Mutating a minibinder against a Fervidobacterium RNase H domain

The target was an RNase H type-1 domain-containing protein from Fervidobacterium.

Target sequence: MNGVIRVYTDGSYKNGMISYGFMLYGFGFDGTIKVSTSRPGTTLQNVEAELKAVLEALKYLKRNYGELNNYTIILCYDLELIKSILTNPRAQARNGYLRNYVEQFRILQQSLGCKILFEKVKGHYHEIHNRLDRAVRRKLNEVLASA

Starting minibinder sequence: NEREMLEETAADFADFAEDFAQEIVNILGSEDFDPDDEESRDALEDAIRDLRMAIKMEKIVRAAL

This is the structural model for those sequences.
Amino acid sequence: MNGVIRVYTDGSYKNGMISYGFMLYGFGFDGTIKVSTSRPGTTLQNVEAELKAVLEALKYLKRNYGELNNYTIILCYDLELIKSILTNPRAQARNGYLRNYVEQFRILQQSLGCKILFEKVKGHYHEIHNRLDRAVRRKLNEVLASA
Amino acid sequence: NEREMLEETAADFADFAEDFAQEIVNILGSEDFDPDDEESRDALEDAIRDLRMAIKMEKIVRAAL
């Protein structure tokens, strides 16, 4: 039984739409990709998309497993700003647009009951992350073409 | 209310920019920093990219004020 789930996330913004997705490895997942699109809810463009990707990954894990008390989630990020937003206490104190994402992240982490670690994407893992990036970009372009 | 939220969000990105700028200073001042080493160069380039993104986001948010 594997106690580690690796979560890759990516988000993109183009022409007034965002696309955001995640890719899962471990605990029965072998590169499972899920991608969503929506209109932006803020002025944060790709940063909004990146944050939503993290939240959607955690929501997906909650729906599929409920609680993961004895598990560790490793969030594999490419953009350090995302980790800083989600983990920096100073940003969590301000009453701006970022606070809502941080609060949702904390609620989801508490609901899952597991440890969440952050790991920077490196080396050959960039090739793995590129698979997710292409899926996110493809979905965004498909939605924009049909508009 | 929206103006206040935008101002607070811009301040968040300004704070992140200050943090990334300090990280660049720390990287360059580290005894372990070696400009001929790929890992040292990658760490510096990542920090610069992070700083640029934080500055860009502050500008985007302030433009909406």

All structures and changes in binding described here were predicted by a model, not measured in the laboratory.

The first mutant of the binder, Glu8→Ser + Asp12→Ala + Asp50→Glu, was less likely to bind than the starting design, by the model. In the binder's first helix, Glu8 had rested against target Arg94 and Asn95, and Asp12 had formed a salt bridge with Arg94. Their shorter replacements only grazed the target. In the second helix, Glu50 gained a salt bridge to target Lys120 and hydrogen bonds to the backbone of Glu80 and Leu81. The losses may have outweighed these gains, but the individual effects could not be separated.

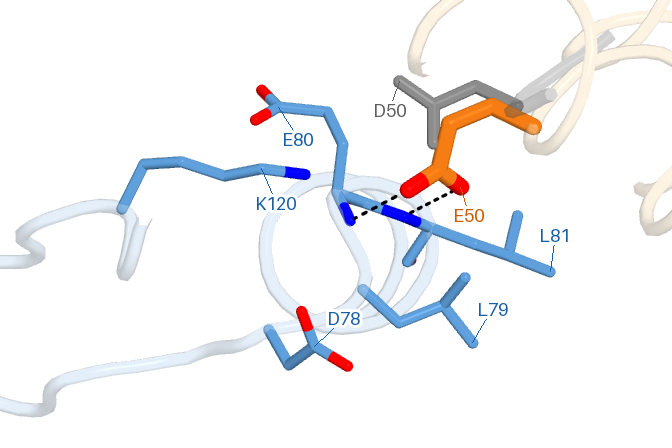
Asp50→Glu, with the old side chain in gray, the new one in orange, and target residues including Glu80, Leu81 and Lys120 in blue. Dashes in these pictures mark polar contacts in a single prediction; the discussion ignores those that don't recur across predictions.

Asp12→Arg, also made in the starting design, was predicted to destabilize the complex severely. The aspartate had lain against target Ala91, Arg94 and Leu98, whereas the mutant could not be placed reliably on the target. A long, positive side chain beside Arg94 probably brought both repulsion and crowding.

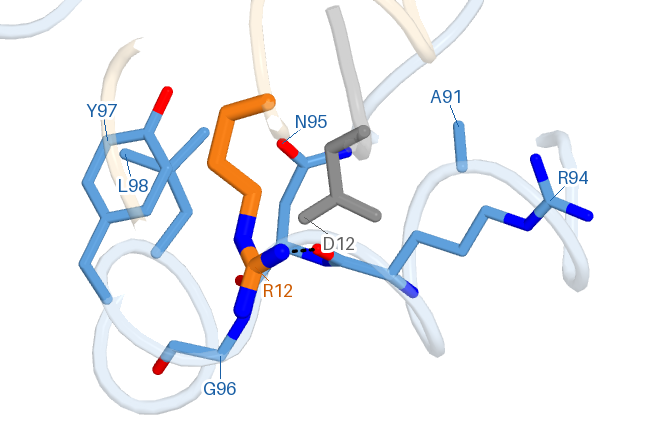
Asp12→Arg beside target Ala91, Arg94 and Leu98.

Leu6→Phe + Glu8→Gln + Asp15→Glu lowered the modelled likelihood of binding. Phe6 retained the contact with target Tyr97 and added Thr43, while Gln8 kept the glutamate's neighbors. Glu15 preserved the salt bridges to target Arg90 and Arg94 but no longer lay closely against Arg90. These modest differences did not clearly explain the decline.

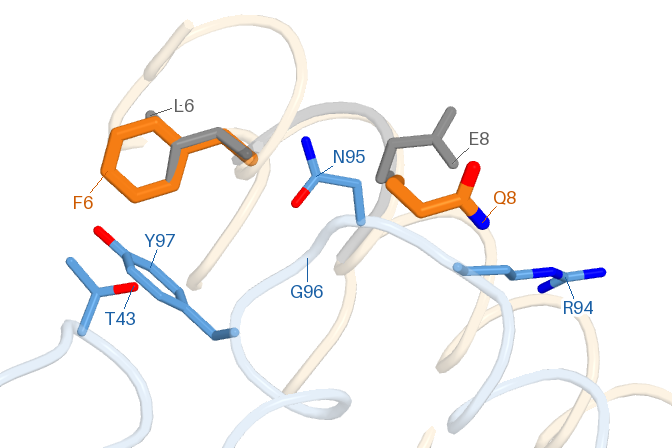
Glu8→Gln and Leu6→Phe near target Thr43, Arg94, Asn95 and Tyr97.

Met5→Leu left the predicted stability of the complex about the same, and the starting design was retained. Near the beginning of the first helix, either hydrophobic side chain covered target Gly96 and Tyr97, suggesting that this patch had no special need for methionine.

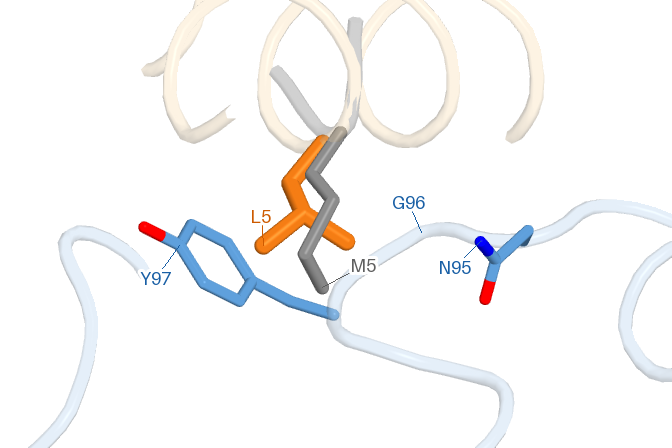
Met5→Leu next to target Gly96 and Tyr97.

With Glu2→Pro + Glu8→Tyr + Asp50→Thr, the model found binding much less likely and gave no dependable arrangement of the two chains. Previously Glu2 had brushed target Tyr97, Glu8 had met Arg94 and Asn95, and Asp50 had adjoined Glu80. Proline and β-branched threonine can both weaken helices, and tyrosine adds bulk, but no single cause was isolated.

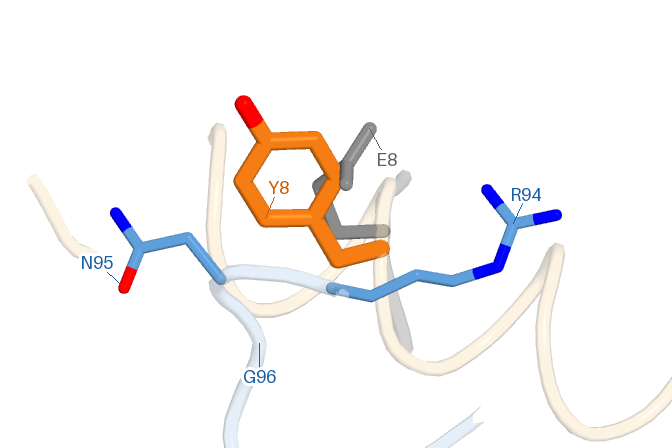
Glu8→Tyr, overlaid on the earlier design's pose, with target Arg94, Asn95 and Gly96.

Thr9→Trp was strongly destabilizing in the prediction. Thr9, in the first helix, had nestled against target Tyr97 and hydrogen-bonded to its backbone. With tryptophan, no trustworthy binding geometry emerged. The indole ring was probably too large for a site that accommodated a small hydroxyl-bearing residue close to the target's main chain.

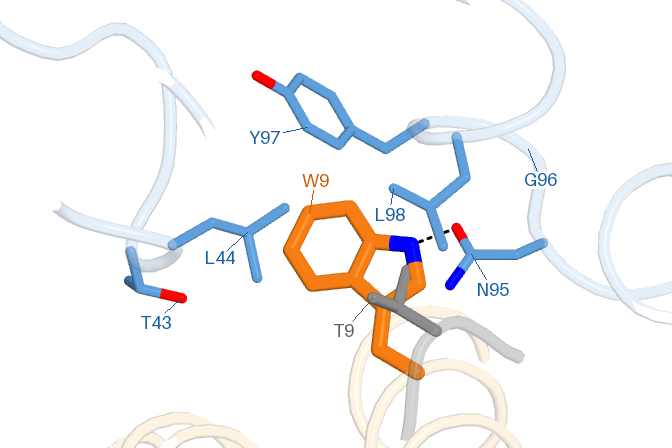
Thr9→Trp among target Leu44, Tyr97 and Leu98.

Phe16→Tyr + Glu23→Lys + Met53→Leu was predicted to stabilize the complex and became the best design so far. Tyr16 occupied the same site as phenylalanine, against target Leu81, Ser84, Ile85, Asn88 and Ala91. Glu23 had lacked a consistent partner, whereas Lys23 brought a positive charge just within reach of target Glu80. Met53 had contacted target Leu79, and Leu53 extended this hydrophobic contact to Val47 and Leu81.

Nearby in the second helix, binder Arg49 settled against target Leu79, and binder Asp50 gained hydrogen bonds to the backbone of target Glu80 and Leu81 while escaping the close approach to the Glu80 charge. Better hydrophobic fit and charge matching may both have contributed, although none of the mutations could be credited alone.

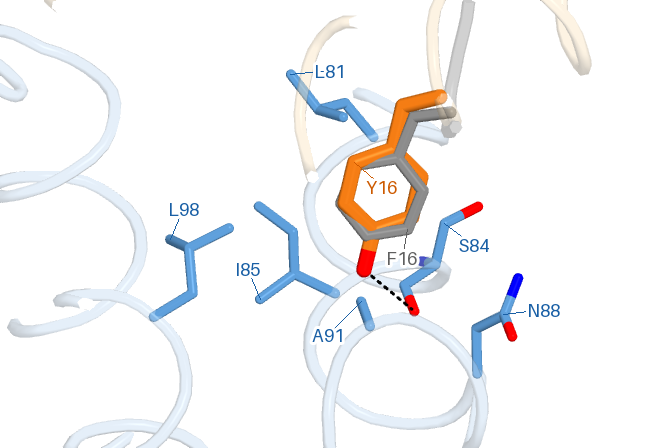
Phe16→Tyr with target Leu81, Ser84, Ile85, Asn88 and Ala91.

Built on that design, the mutant Glu8→His + Asp12→Trp + Asp15→Trp was less likely to bind, according to the model. His8 hydrogen-bonded to the backbone of target Asn95, Trp12 spread across a patch including Leu81, Ile85 and Leu98, and Trp15 met Asn88 and Arg90. However, the salt bridges from the replaced aspartates to target Arg94 disappeared, as did the one from binder Asp19 to target Arg90. Added aromatic surface seemed a poor substitute for a group of acids facing these arginines.

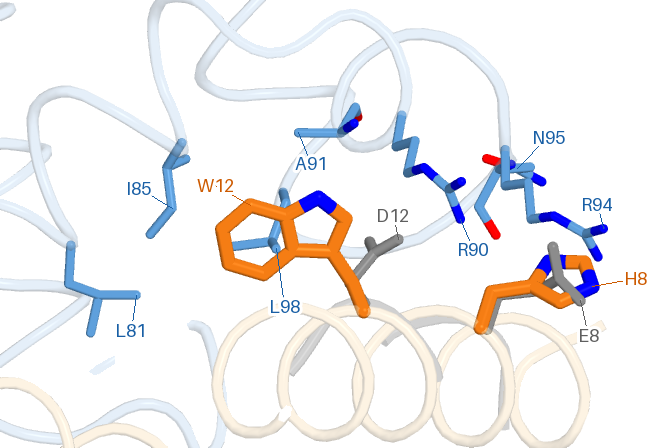
Asp12→Trp and Glu8→His near target Arg90, Arg94, Asn95 and Leu98.

Leu53→Phe destabilized the modelled complex. The ring touched the same target residues as leucine, namely Val47, Leu79 and Leu81, but binder Arg49 lost its salt bridge and hydrogen bond to target Asp78 and its contact with Leu79. Binder Asp50 also came close to the negative charge of target Glu80 again. The larger side chain apparently disturbed the polar contacts beside it.

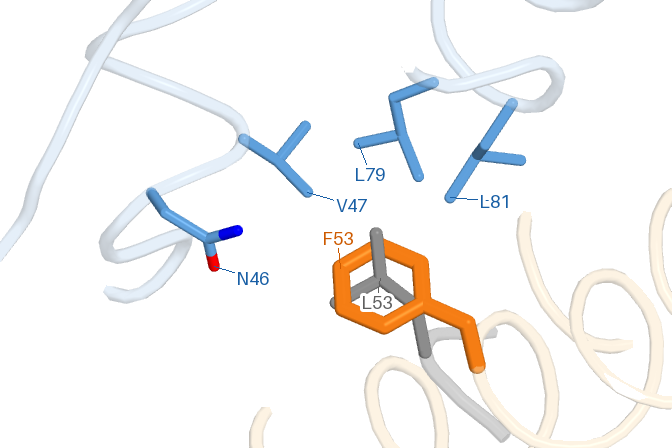
Leu53→Phe against target Val47, Leu79 and Leu81.

For Phe13→Asn + Tyr16→Phe + Asp46→Tyr, the computed likelihood of binding fell sharply, and the binder's position became uncertain. Phe13 had made hydrophobic contact with target Leu44 and Leu98, and Asp46 had paired with target Lys120. Since phenylalanine at position 16 had been accommodated in the starting design, the mutations at 13 and 46 were the likelier causes.

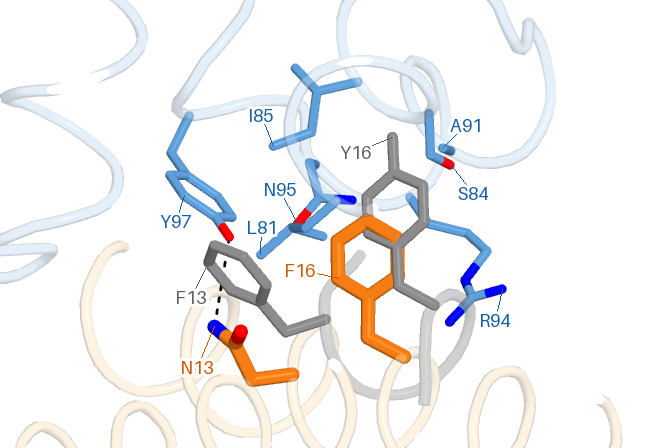
Tyr16→Phe and Phe13→Asn with target residues including Leu81, Ile85 and Tyr97.

Asp12→Ser made no appreciable difference to predicted binding and was not carried forward. Serine gave up the salt bridge to target Arg94 and only skimmed that residue and Leu98, but binder Glu8 formed a new salt bridge to the same arginine. A neighboring acid on the helix thus appeared able to stand in for Asp12.

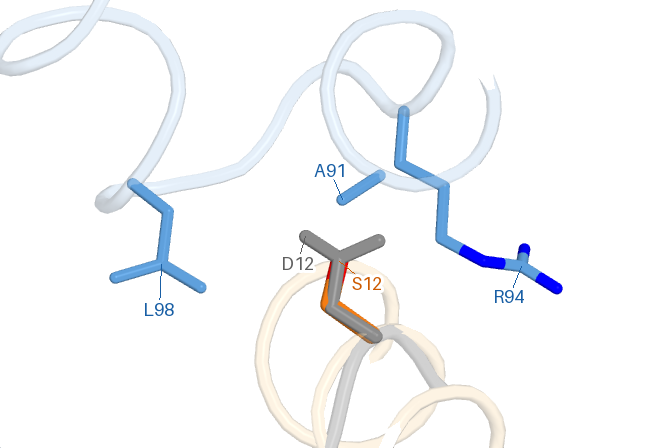
Asp12→Ser beside target Ala91, Arg94 and Leu98.

The Ala64→Gly mutant was about as likely to bind as the best design so far, by the model, and was set aside. At the end of the second helix, alanine had made only glancing contact with target Thr43, so there was presumably little to lose by removing its methyl group.

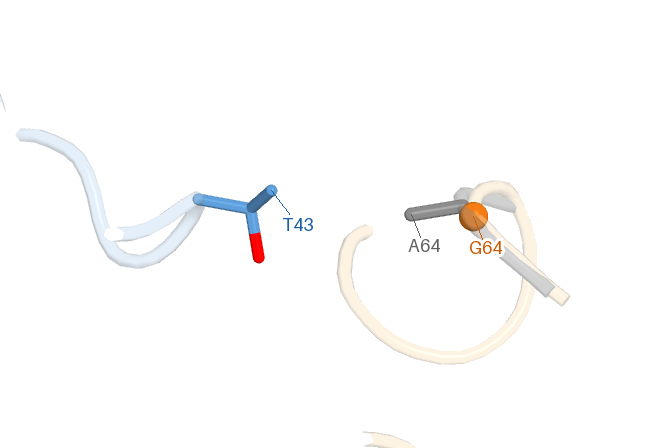
Ala64→Gly near target Thr43.

Val61→Gln made binding more likely in the model and was incorporated into the best design so far. Valine, late in the second helix, had scarcely reached target Thr43 and Leu44. The longer glutamine lay against Thr43 and hydrogen-bonded to both its side chain and its backbone. Binder Leu6 also gained contact with Thr43, and binder Glu8 with the backbone of target Asn95. The improvement plausibly came from placing an amide, which can both donate and accept hydrogen bonds, beside polar groups that valine could not satisfy.

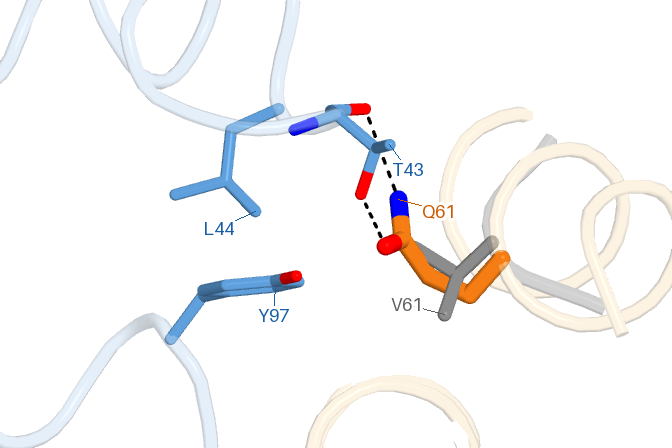
Val61→Gln with target Thr43, Leu44 and Tyr97.

In this new background, the reversion Leu53→Met left predicted stability essentially unchanged, and leucine was kept. Methionine maintained contact with target Leu79 and Leu81 and exchanged Val47 for Asn46, while binder Asp50 again approached the charge of target Glu80. Either aliphatic residue seemed to fit, which cautioned against assigning the earlier triple mutant's gain to Leu53 alone.

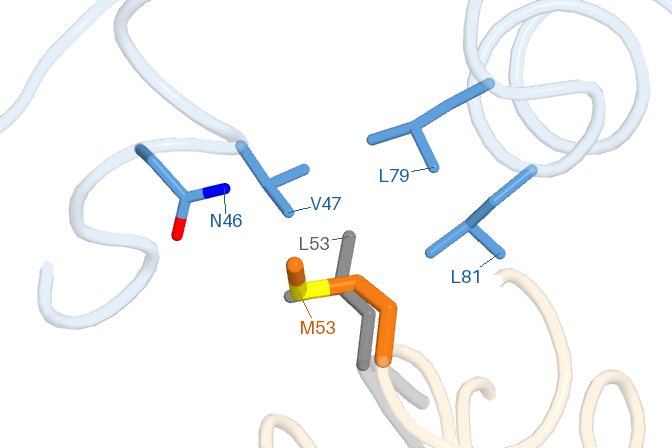
Leu53→Met among target Asn46, Val47, Leu79 and Leu81.

Glu8→Lys was predicted neither to stabilize nor to destabilize the complex. Lysine lost the hydrogen bond to the backbone of target Asn95 but lay alongside Asn95 and Arg94. Charge reversal was tolerated here, unlike at position 12, perhaps because the charged tip could point away from the arginine.

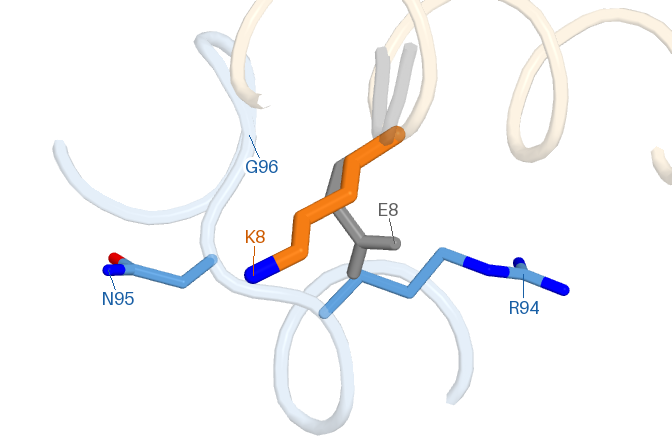
Glu8→Lys beside target Arg94, Asn95 and Gly96.

Glu2→Leu + Asp12→Asn + Ala54→Arg greatly reduced the predicted likelihood of binding, leaving no well-defined complex. Glu2 had been at the fringe of target Tyr97, Asp12 had paired with Arg94, and Ala54 had lightly touched Leu81. As serine had been tolerated at position 12, the lost salt bridge seemed an insufficient explanation. A bulky, charged Arg54 beside the target's hydrophobic Leu81 was a plausible cause, though it was not tested alone.

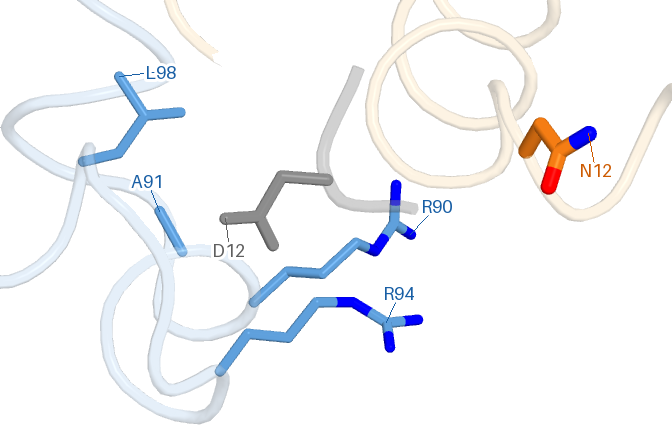
Asp12→Asn, superimposed on the earlier design's pose, with target Arg90, Ala91, Arg94 and Leu98.

Glu8→Ser was neutral for binding, by the model. Serine contacted target Arg94 instead of Asn95, and binder Tyr16 picked up a contact with target Arg90. The glutamate's hydrogen bond to the Asn95 backbone again appeared dispensable.

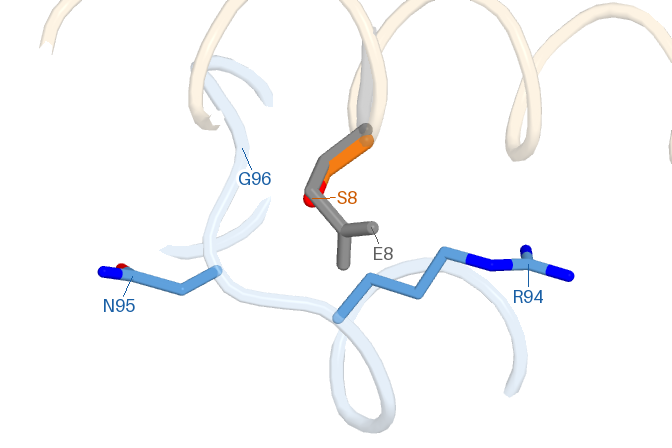
Glu8→Ser near target Arg94, Asn95 and Gly96.

With Glu8→Pro, the computed stability of the complex stayed much the same. Proline sat against target Arg94, Asn95 and Gly96 without the former hydrogen bond, and binder Leu6 lost contact with target Tyr97. Proline usually disrupts a helix, and the contacts did not make clear why it was tolerated.

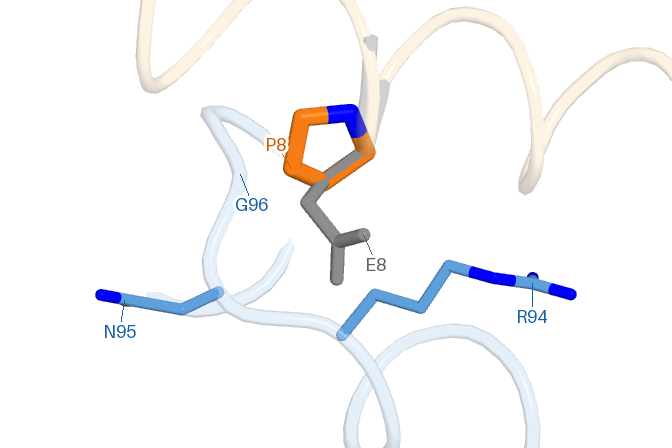
Glu8→Pro against target Arg94, Asn95 and Gly96.

Glu8→Asn had no clear effect on the predicted likelihood of binding, so glutamate remained. Asparagine preserved the hydrogen bond to the backbone of target Asn95 and also touched Arg94, consistent with a position that needed no negative charge in this background.

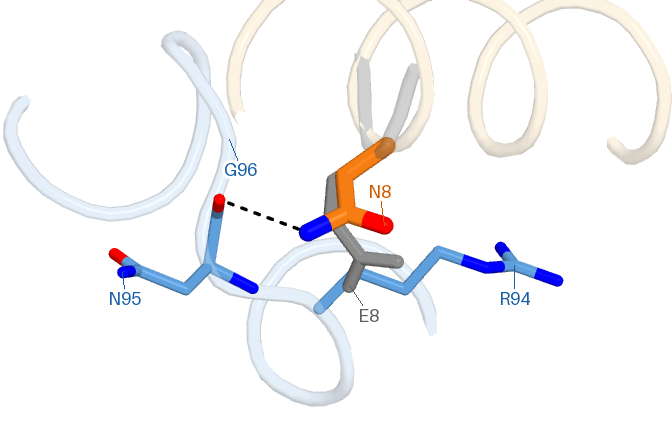
Glu8→Asn next to target Arg94, Asn95 and Gly96.

The best design overall carried Phe16→Tyr + Glu23→Lys + Met53→Leu + Val61→Gln. By the model, it was far more likely to bind than the starting design, and its interface was predicted with confidence.

Final sequence: NEREMLEETAADFADYAEDFAQKIVNILGSEDFDPDDEESRDALEDAIRDLRLAIKMEKIQRAAL

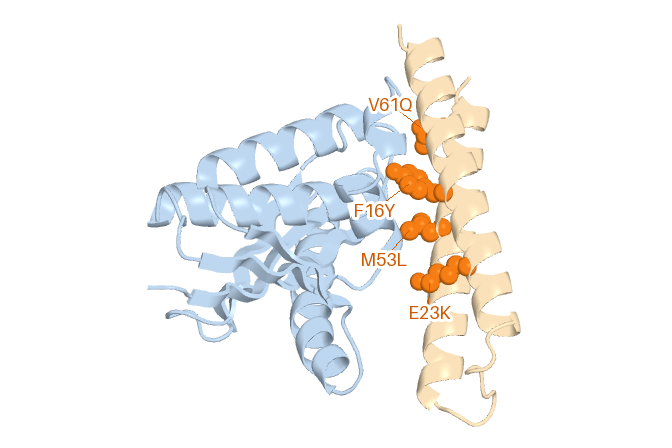
The whole final complex, with the target in pale blue, the binder in pale orange, and side chains that differ from the start as orange spheres.

The predictions favored a binder whose two helices presented a hydrophobic center. On the first helix, Phe13 met target Leu44 and Leu98, and the aromatic rings at 16 and 20 lay around target Leu81. On the second, leucine or methionine at 53 covered target Leu79 and Leu81, while Met57 covered Leu44 and Val47. Single mutations supported a small residue able to hydrogen-bond at 9, facing the backbone of target Tyr97, and a long, polar glutamine at 61, facing Thr43.

Around this center, the favored design largely matched the target's charges. Binder acids at 12, 15 and 19 faced target Arg90 and Arg94, although Asp12 could give way to serine when Glu8 was present. Binder Lys23, Asp46 and Arg49 paired with target Glu80, Lys120 and Asp78, respectively, and binder Asp50 hydrogen-bonded to the target backbone, but these contacts were not tested individually. Position 8 accepted varied side chains, and 5 and 64 each tolerated a modest change. The predictions argued against tryptophan at 9, arginine at 12 and phenylalanine at 53. With less certainty, because the mutations came in groups, they also disfavored trading the interface acids for aromatics, making position 13 polar, or placing a large charged residue at 54.